Tuning a nanobody against a DNA deaminase immunity protein

A phenylalanine sits on a loop at this binding site, alongside strands that mix greasy and acidic side chains. The target is the double-stranded DNA deaminase immunity protein of Burkholderia cenocepacia, and the binder is a nanobody. All structures and binding effects here are computed, not measured in a laboratory.

Target sequence: MYADDFDGEIEIDEVDSLVEFLSRRPAFDANNFVLTFEESGFPQLNIFAKNDIAVVYYMDIGENFVSKGNSASGGTEKFYENKLGGEVDLSKDCVVSKEQMIEAAKQFFATKQRPEQLTWSEL

Starting nanobody: QVQLQESGGGLVQAGGSLRLSCTTSGFDFVILQLSWFRQAPGEEREFVGAIAWANGRTDYADSVKGRFTISRDNAKNTFYLQMNSLKTEDTAVYYCAALAILKDGDNGGADYWGQGTQVTVSS

Modelled complex:
Amino acid sequence: MYADDFDGEIEIDEVDSLVEFLSRRPAFDANNFVLTFEESGFPQLNIFAKNDIAVVYYMDIGENFVSKGNSASGGTEKFYENKLGGEVDLSKDCVVSKEQMIEAAKQFFATKQRPEQLTWSEL
Amino acid sequence: QVQLQESGGGLVQAGGSLRLSCTTSGFDFVILQLSWFRQAPGEEREFVGAIAWANGRTDYADSVKGRFTISRDNAKNTFYLQMNSLKTEDTAVYYCAALAILKDGDNGGADYWGQGTQVTVSS
């Protein structure tokens, strides 16, 4: 699996290495992960992570989804595009826990399909 | 909101080349994916290719692999579709589409579409 974060791309071939990689927060207590299997870059998980929360995107050709969290309170959480900043406010309705994000990424690693462990909103 | 505008369409002879542009504009936003689609008269819209923003990886429909190349110029907010070795079967209206997040908007992301540009390949 190809995995990219604030610090660049690595190749991951074991789930334990994936979990360790997904725990990295190089700047702003944040990271932005891109997970894919092929040189094509699709299907893909794109993950905004900050501290113990995340927003997860599943992207495949013509089929795009965002995680749906349990919050109904409205408002936003702040995430970052890269280690230099690029602030992005994402709806709390999309926010999941770090643990949910990691379990979804592990399922994606195993199946190459949209993780069923998350609830999704179609884009 | 994000606005997309295609340009560069026109009439070209079979075996020729053409480069389409997709210029993005609007409020401050993050693009996660940009795609090219095409639609010939009386046919369904067909995937041509896509580029993932974060890592620049591309994927293509089998019918265009090796002939078409997607690229981007971040300095100009512009994406390109380079079409080489054109065939009469490539005649269609070409659309760009983006999955984008508004940085200050009601977030989660959305698909945004251009108006299309006509490509006509004559024998």
């Amino acid at each position: 699996m190809y995995a990219d974060d604030f610090d660049g791309e690595i190749e991951i071939d074991e789930v334990d290495s994936l979990v360790e990689f997904l725990s990295r927060r190089p700047a702003f207590d944040a990271n932005n992960f891109v997970l894919t299997f092929e040189e094509s870059g699709f299907p893909q998980l794109n993950i905004f992570a900050k501290n113990d929360i995340a927003v997860v995107y599943y992207m495949d050709i013509g089929e795009n989804f965002v995680s749906k969290g349990n919050s109904a309170s409205g408002g936003t959480e702040k995430f970052y595009e890269n280690k230099l900043g690029g602030e992005v406010d994402l709806s709390k309705d999309c926010v999941v826990s770090k643990e949910q994000m990691i379990e979804a990424a592990k399922q994606f690693f195993a199946t190459k399909q949209r993780p069923e462990q998350l609830t999704w909103s179609e884009l | 909101q994000v606005q997309l505008q295609e340009s560069g369409g026109g009439l070209v002879q079979a075996g020729g080349s053409l480069r389409l542009s997709c210029t993005t504009s609007g409020f401050d936003f993050v693009i996660l994916q940009l795609s090219w689609f095409r639609q010939a008269p009386g046919e369904e819209r067909e995937f041509v290719g896509a580029i993932a923003w974060a890592n620049g990886r591309t994927d293509y429909a089998d019918s265009v692999k090796g002939r078409f190349t997607i690229s981007r110029d971040n300095a100009k907010n512009t994406f390109y579709l380079q079409m080489n070795s054109l065939k009469t079967e490539d005649t269609a209206v070409y659309y760009c589409a983006a999955l984008a997040i508004l940085k200050d908007g009601d977030n989660g992301g959305a698909d945004y579409w251009g108006q299309g540009t006509q490509v006509t390949v004559s024998s």

Numbering runs sequentially along each chain, not by an antibody scheme, and CDR1 to CDR3 are the nanobody's binding loops. Each round changes the parent sequence, the best binder so far, and is judged against it.

1. In CDR2, Ala54 grazes the target and Arg57 forms salt bridges with target Glu9 and Glu39; in CDR3, Gly108's backbone hydrogen-bonds to target Tyr57. With Ala54 to Ser, Arg57 to Tyr and Gly108 to Trp, would predicted binding strengthen? No, it weakens. The tyrosine hydrogen-bonds to target Glu9, and the tryptophan reaches target Val66 and Cys94. Lost charge or added bulk may contribute, but neither is isolated.

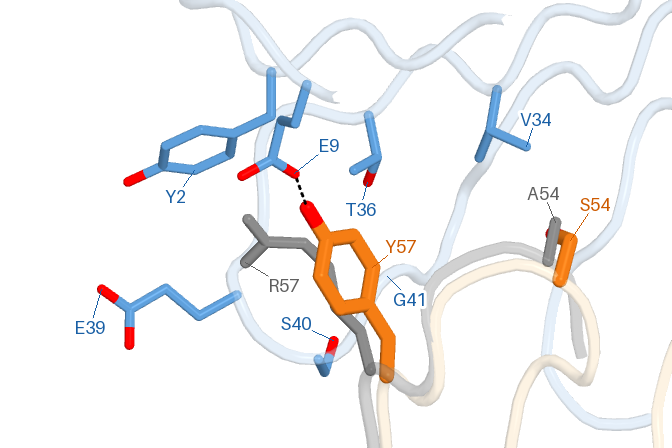
Arg57 to Tyr and Ala54 to Ser near target Glu9, Val34 and Glu39, with old side chains gray, new ones orange and target residues blue. Here and below, any dashes link polar atoms that lie close in one sampled model; the discussion ignores those that don't recur across predictions.

2. Leu32 in CDR1 lies against target Phe48, Tyr57 and Met59. Does Leu32 to Thr make the modelled binder stickier? No, less sticky. Threonine meets target Asn46 instead, and the nanobody shifts position. A short, polar side chain probably suits this greasy patch poorly.

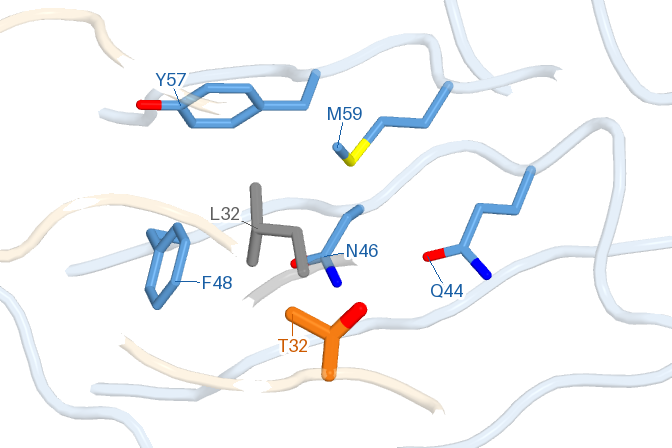
Leu32 to Thr, with target Asn46, Phe48, Tyr57 and Met59.

3. Lys103 in CDR3 pairs with target Glu81. Is the Lys103 to Ile variant predicted to be a poorer binder? Yes, a poorer one. Isoleucine only brushes target Asp89, and the missing salt bridge is the likely cost.

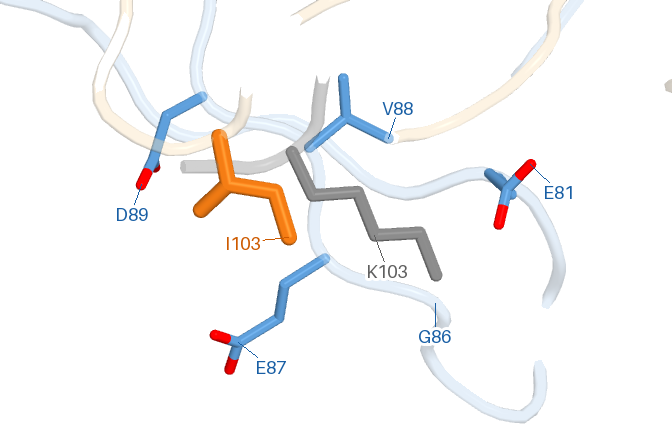
Lys103 to Ile, with target Glu81 and Asp89.

4. Binder Leu32 covers the greasy patch, while Ala54 and Leu102 hardly reach the target. True or false: Leu32 to Met, Ala54 to Thr and Leu102 to Lys would boost computed affinity. False; it stays level. Methionine keeps leucine's partners, apparently serving as a similar hydrophobic filler, and threonine hydrogen-bonds to target Asn46. The parent sequence stands.

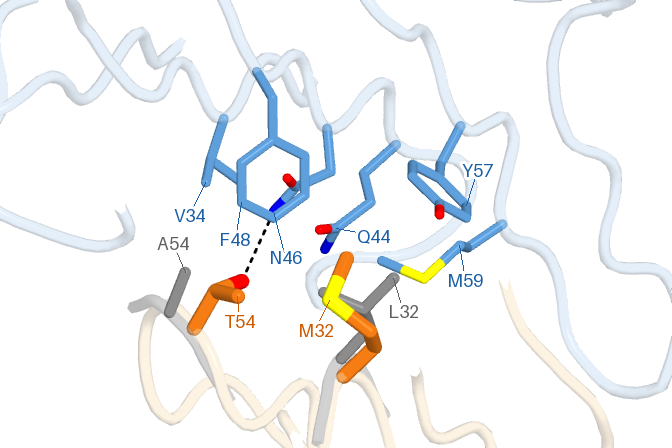
Leu32 to Met and Ala54 to Thr, with target Asn46, Phe48 and Met59.

5. Binder Gly108 offers just its backbone hydrogen bond to target Tyr57. With Gly108 to Pro, would predicted binding get stronger? Yes, and the change enters the parent sequence. Proline keeps that bond and settles against target Val66 and Cys94. Its ring probably helps through this packing, and may also stiffen CDR3.

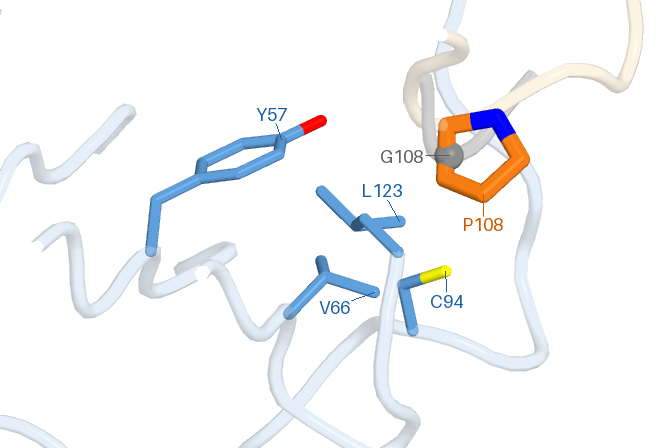
Gly108 to Pro, with target Tyr57, Val66 and Cys94.

6. Asp104 in CDR3 skims target Asp89. Does Asp104 to Arg make the modelled binder stickier? No, about equally sticky, so it is set aside. Arginine also only skims Asp89, perhaps too loosely for the opposite charge to count.

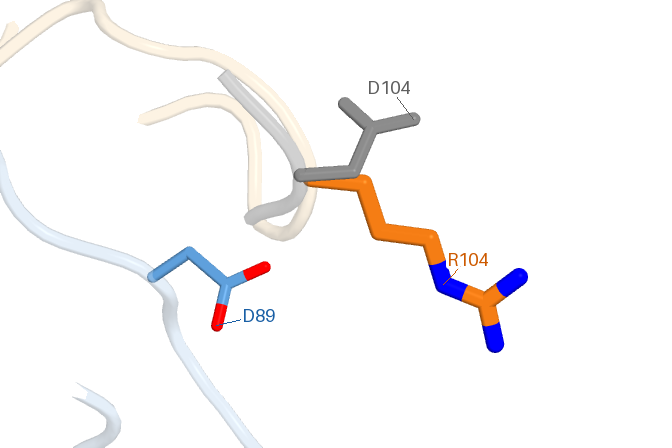
Asp104 to Arg, with target Asp89.

7. Binder Lys103 now pairs with target Glu81, rests on Val88 and bonds backbone to backbone with Asp89. Is Lys103 to Arg predicted to give a poorer binder? No, a slightly better one, and it is kept. Arginine preserves those contacts and adds hydrogen bonds to the target backbone at Gly86 and Glu87, a plausible benefit of its broader charged tip.

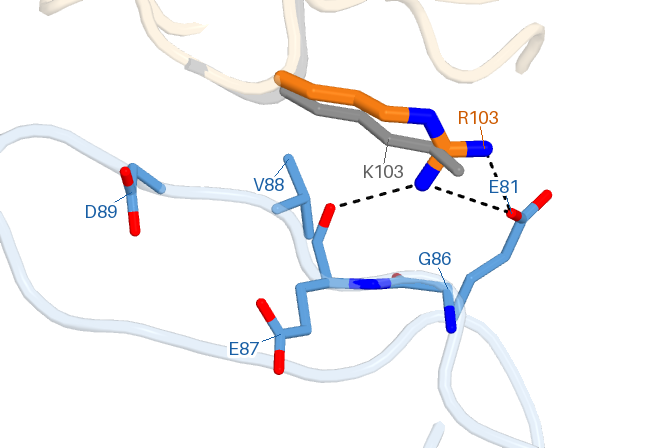
Lys103 to Arg, with target Glu81, Gly86 and Glu87.

8. Binder Val30 touches target Glu81 and Val88, Ala52 touches target Phe42, and Pro108 touches target Val66 and Cys94. True or false: Val30 to Leu, Ala52 to Asn and Pro108 to Ala would raise predicted affinity. False; it falls. Leucine reaches target Phe48 and asparagine bonds to target Gln44, but position 52 leaves Phe42 and position 108 leaves Cys94. Either loss could matter.

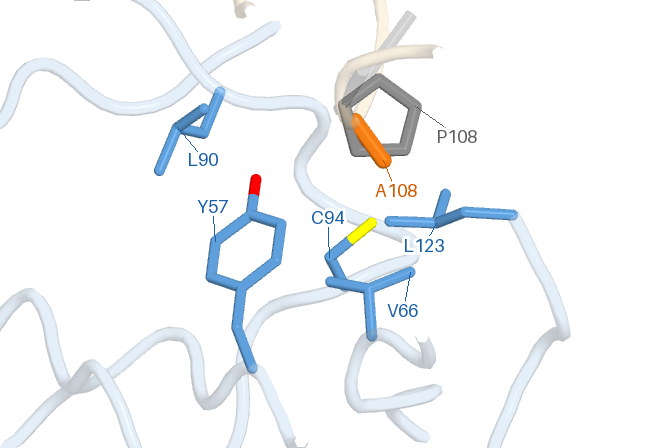
Pro108 to Ala, with target Tyr57, Val66 and Cys94.

9. Binder Arg57 holds salt bridges to target Glu9 and Glu39. With Arg57 to His, would computed binding strengthen? No, it stays about the same, and arginine remains. Histidine hydrogen-bonds to target Glu9 and the Ser40 backbone, while binder Asp59 gains bonds to the target's Phe42 loop. These may offset the lost bridges.

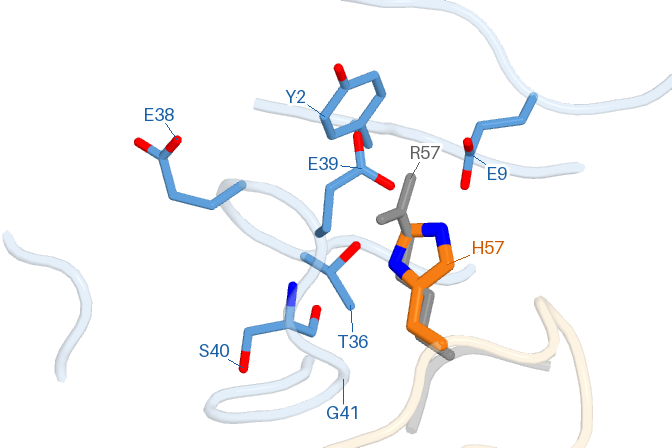
Arg57 to His, with target Glu9, Glu39 and Ser40.

10. Gln33 in CDR1 leans on target Phe42. Does Gln33 to Leu make the modelled binder stickier? No, about equally sticky, so glutamine stays. Leucine leans on the same ring, suggesting that greasiness alone adds little here.

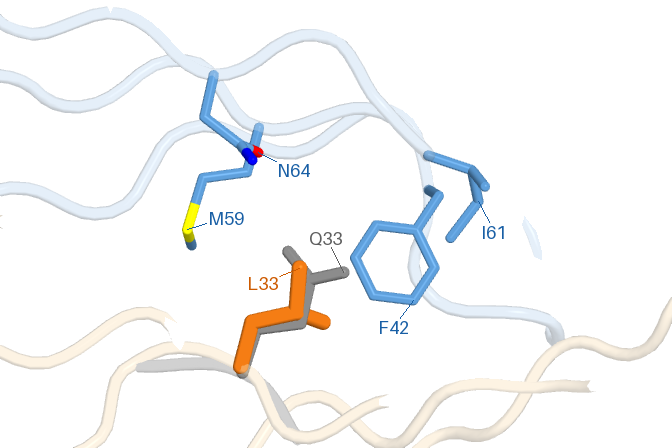
Gln33 to Leu, with target Phe42, Met59 and Asn64.

11. Binder Ala52 sits against target Phe42, while Asn55 and Leu102 make only glancing contact. Do Ala52 to Gln, Asn55 to Phe and Leu102 to Ile give a poorer predicted binder? Yes, a far poorer one. Glutamine bonds to target Gly41 and Gln44, and phenylalanine lies against target Asp4 and Glu9, but binder Arg57 loses its bridge to target Glu39. Crowding in CDR2, or a greasy ring covering acids, may be responsible.

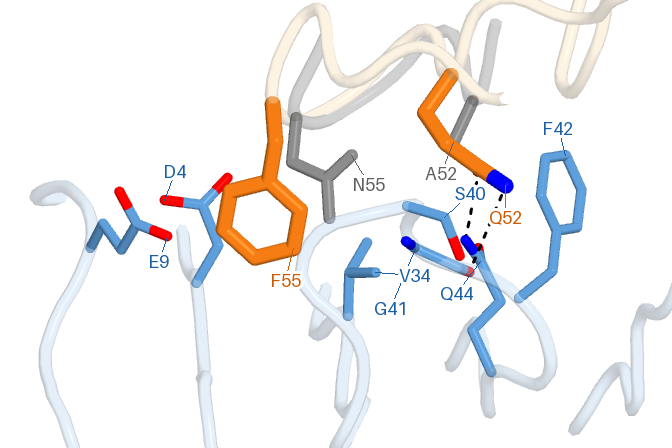
Asn55 to Phe and Ala52 to Gln, with target Asp4, Glu9 and Phe42.

12. Binder Val30 contacts target Glu81 and Val88, and Gly105 grazes target Thr76 and Asp89. True or false: Val30 to Leu with Gly105 to Ser would boost computed affinity. False; it drops. Leucine trades target Val88 for Phe48, serine stays peripheral, and binder Arg57 again loses its Glu39 bridge. The contacts single out neither change.

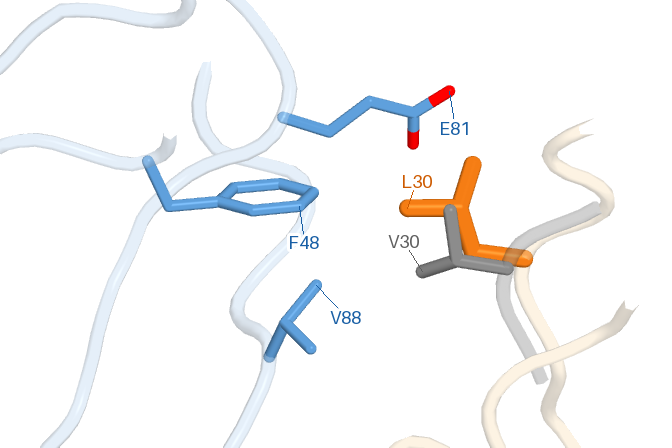
Val30 to Leu, with target Phe48, Glu81 and Val88.

13. In CDR1, Phe29 has no lasting partner, Val30 meets target Glu81 and Val88, and Gln33 meets target Phe42. With Phe29 to Leu, Val30 to Leu and Gln33 to Met, would predicted binding strengthen? Yes, slightly, and all three carry forward. Leu29 stays free, Met33 keeps Phe42, and Leu30 now adds target Phe48 without surrendering Val88. Broader packing may help, though the credit belongs to the set.

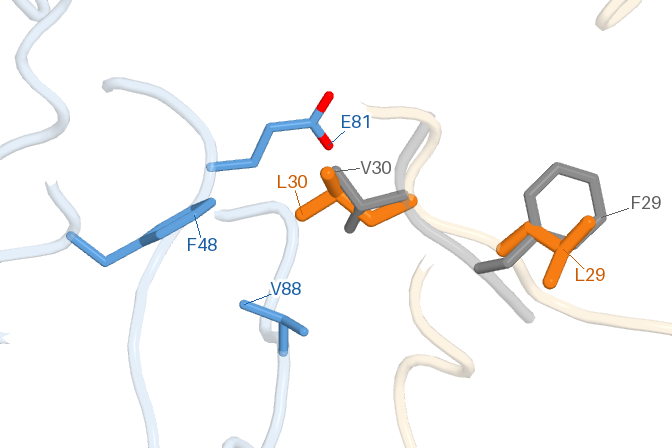
Val30 to Leu and Phe29 to Leu, with target Phe48, Glu81 and Val88.

14. Binder Arg103 grips target Glu81 and nearby backbone, Asp106 rests on target Thr76, and Asn107 is marginal. Do Arg103 to Ile, Asp106 to Asn and Asn107 to Trp make the modelled binder stickier? No, less sticky. Positions 106 and 107 keep their partners, but isoleucine forfeits arginine's polar bonds, the likeliest cause given round 3.

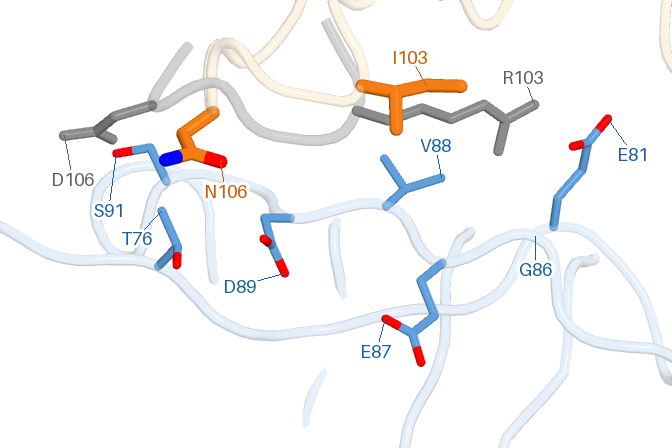
Arg103 to Ile and Asp106 to Asn, with target Thr76, Glu81 and Asp89.

15. Binder Met33 and Ala52 both touch target Phe42, and Thr58 brushes the same loop. Do Met33 to His, Ala52 to Lys and Thr58 to Leu give a poorer predicted binder? Yes, they do. Histidine and lysine keep Phe42, and histidine bonds to target Asn64, yet binder Arg103 loses its bonds to target Gly86 and Glu87. Extra bulk on one side may unsettle the other.

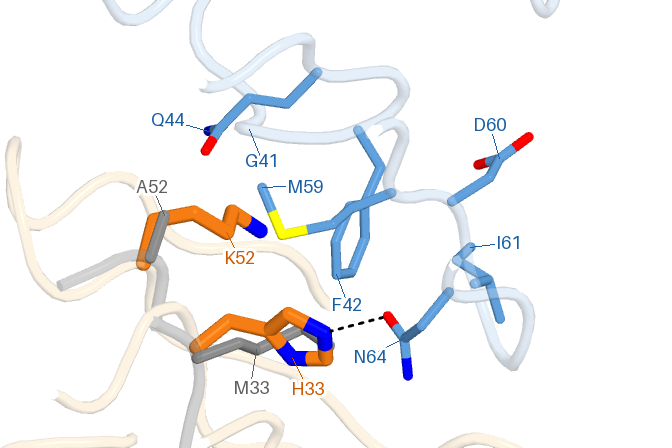
Met33 to His and Ala52 to Lys, with target Gly41, Phe42 and Asn64.

16. Binder Leu30 lies on target Phe48, Glu81 and Val88, Arg57 bridges target Glu9 and Glu39, and Gly109 skims target Leu123. True or false: Leu30 to Asp, Arg57 to Ser and Gly109 to Arg would lift predicted affinity. False; it falls sharply. The binder cannot be placed reliably, so its contacts are unknown. Repulsion between the new aspartate and target Glu81 is one possibility.

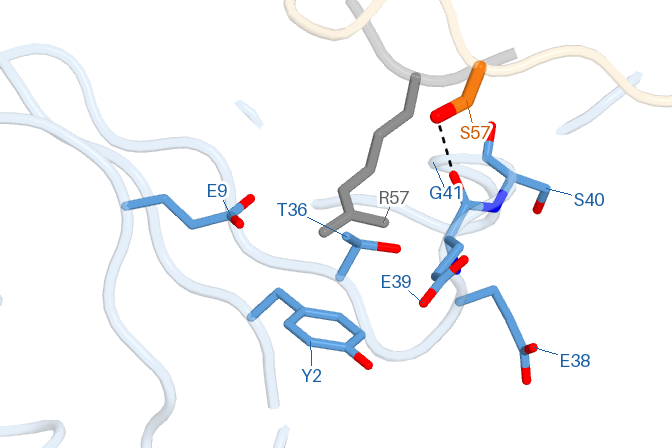
Arg57 to Ser, with target Tyr2, Glu9 and Glu39.

17. Binder Asp104 still only skims target Asp89. With Asp104 to Arg on the present parent sequence, would computed binding strengthen? Yes, slightly, and it is kept. The contact remains faint and does not explain the gain. Attraction to nearby acids is plausible, but round 6 suggests a small, context-dependent effect.

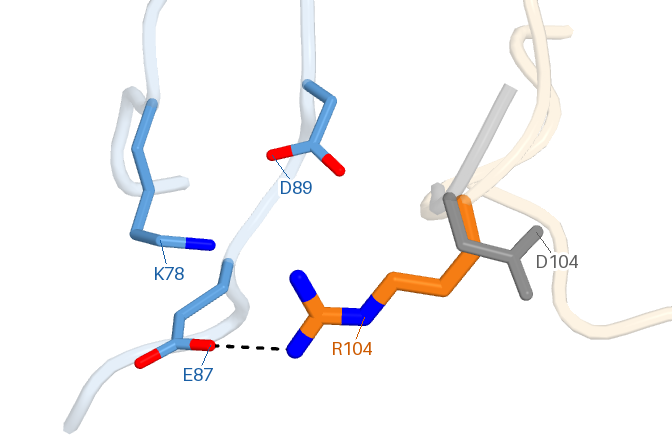
Asp104 to Arg, with target Lys78, Glu87 and Asp89.

18. Trp53 in CDR2 hydrogen-bonds to target Glu81, and Gly105 grazes target Asp89. Do Trp53 to Gly and Gly105 to Ser make the modelled binder stickier? Yes, stickier, and both are kept. Neither new residue makes firm contact, but binder Arg57 and Asp59 gain bonds to the target backbone at Glu38 and Phe42, respectively. Removing the large ring may let CDR2 settle, though neither change is tested alone.

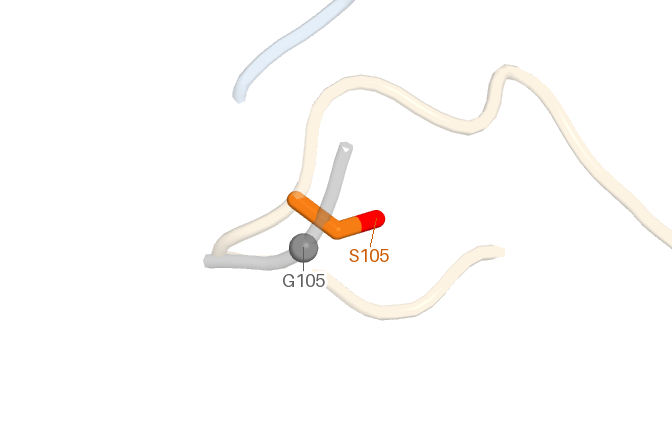
Gly105 to Ser, with no target residue near enough to draw.

19. Binder Leu29 has no steady partner, Asp106 brushes target Thr76 and Ser91, and Pro108 covers target Val66 and Cys94. Do Leu29 to Phe, Asp106 to Ser and Pro108 to Ser give a poorer predicted binder? No, an equivalent one, and the parent sequence stands. Ser108 retains target Val66 and the backbone bond to target Tyr57, so proline seems replaceable in this company.

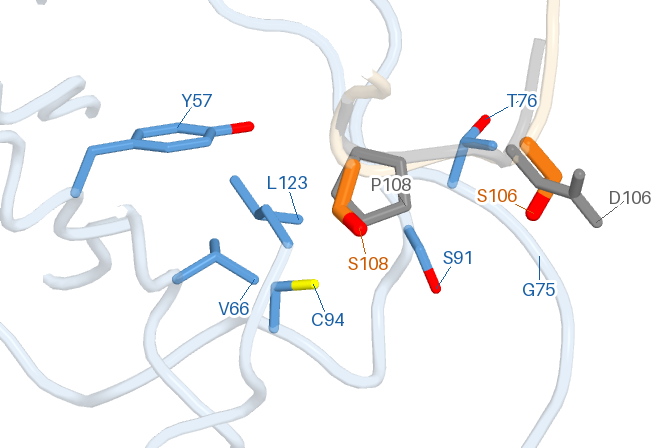
Pro108 to Ser and Asp106 to Ser, with target Tyr57, Val66 and Thr76.

The best design comes from round 18. It has a confidently modelled interface and is predicted to bind far better than the start.

Its sequence: QVQLQESGGGLVQAGGSLRLSCTTSGFDLLILMLSWFRQAPGEEREFVGAIAGANGRTDYADSVKGRFTISRDNAKNTFYLQMNSLKTEDTAVYYCAALAILRRSDNPGADYWGQGTQVTVSS

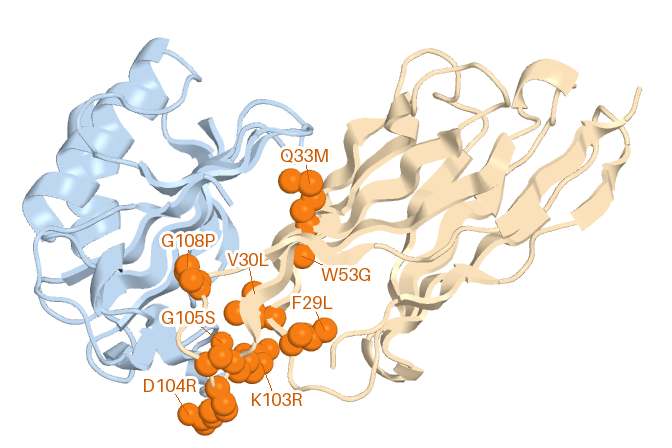
The final complex, with the target pale blue, the binder pale orange and side chains that differ from the start as orange spheres.

What does this target want? The predictions favor a hydrophobic center, with binder Leu30, Leu32, Leu99 and Ile101 spread over target Phe48, Tyr57, Met59 and Val88. Binder Met33, Ala50 and Ala52 surround target Phe42. At binder position 108, they favor a backbone bond to target Tyr57 plus compact packing on Val66, as proline supplies.

Around that center, they favor polar partners for the target's acids and loop backbone. Binder position 103 needs a positive charge for target Glu81, with arginine slightly ahead of lysine. Position 57 accepts arginine or histidine, beside binder Asp59 on the Phe42 loop. In the final model, binder Arg104 pairs with target Glu87 and Asp89, despite the like charge of target Lys78 nearby.

The predictions argue against threonine at binder position 32 and isoleucine at 103. Larger residues at 52 and an acid at 30 also look risky, though they appear only alongside other changes.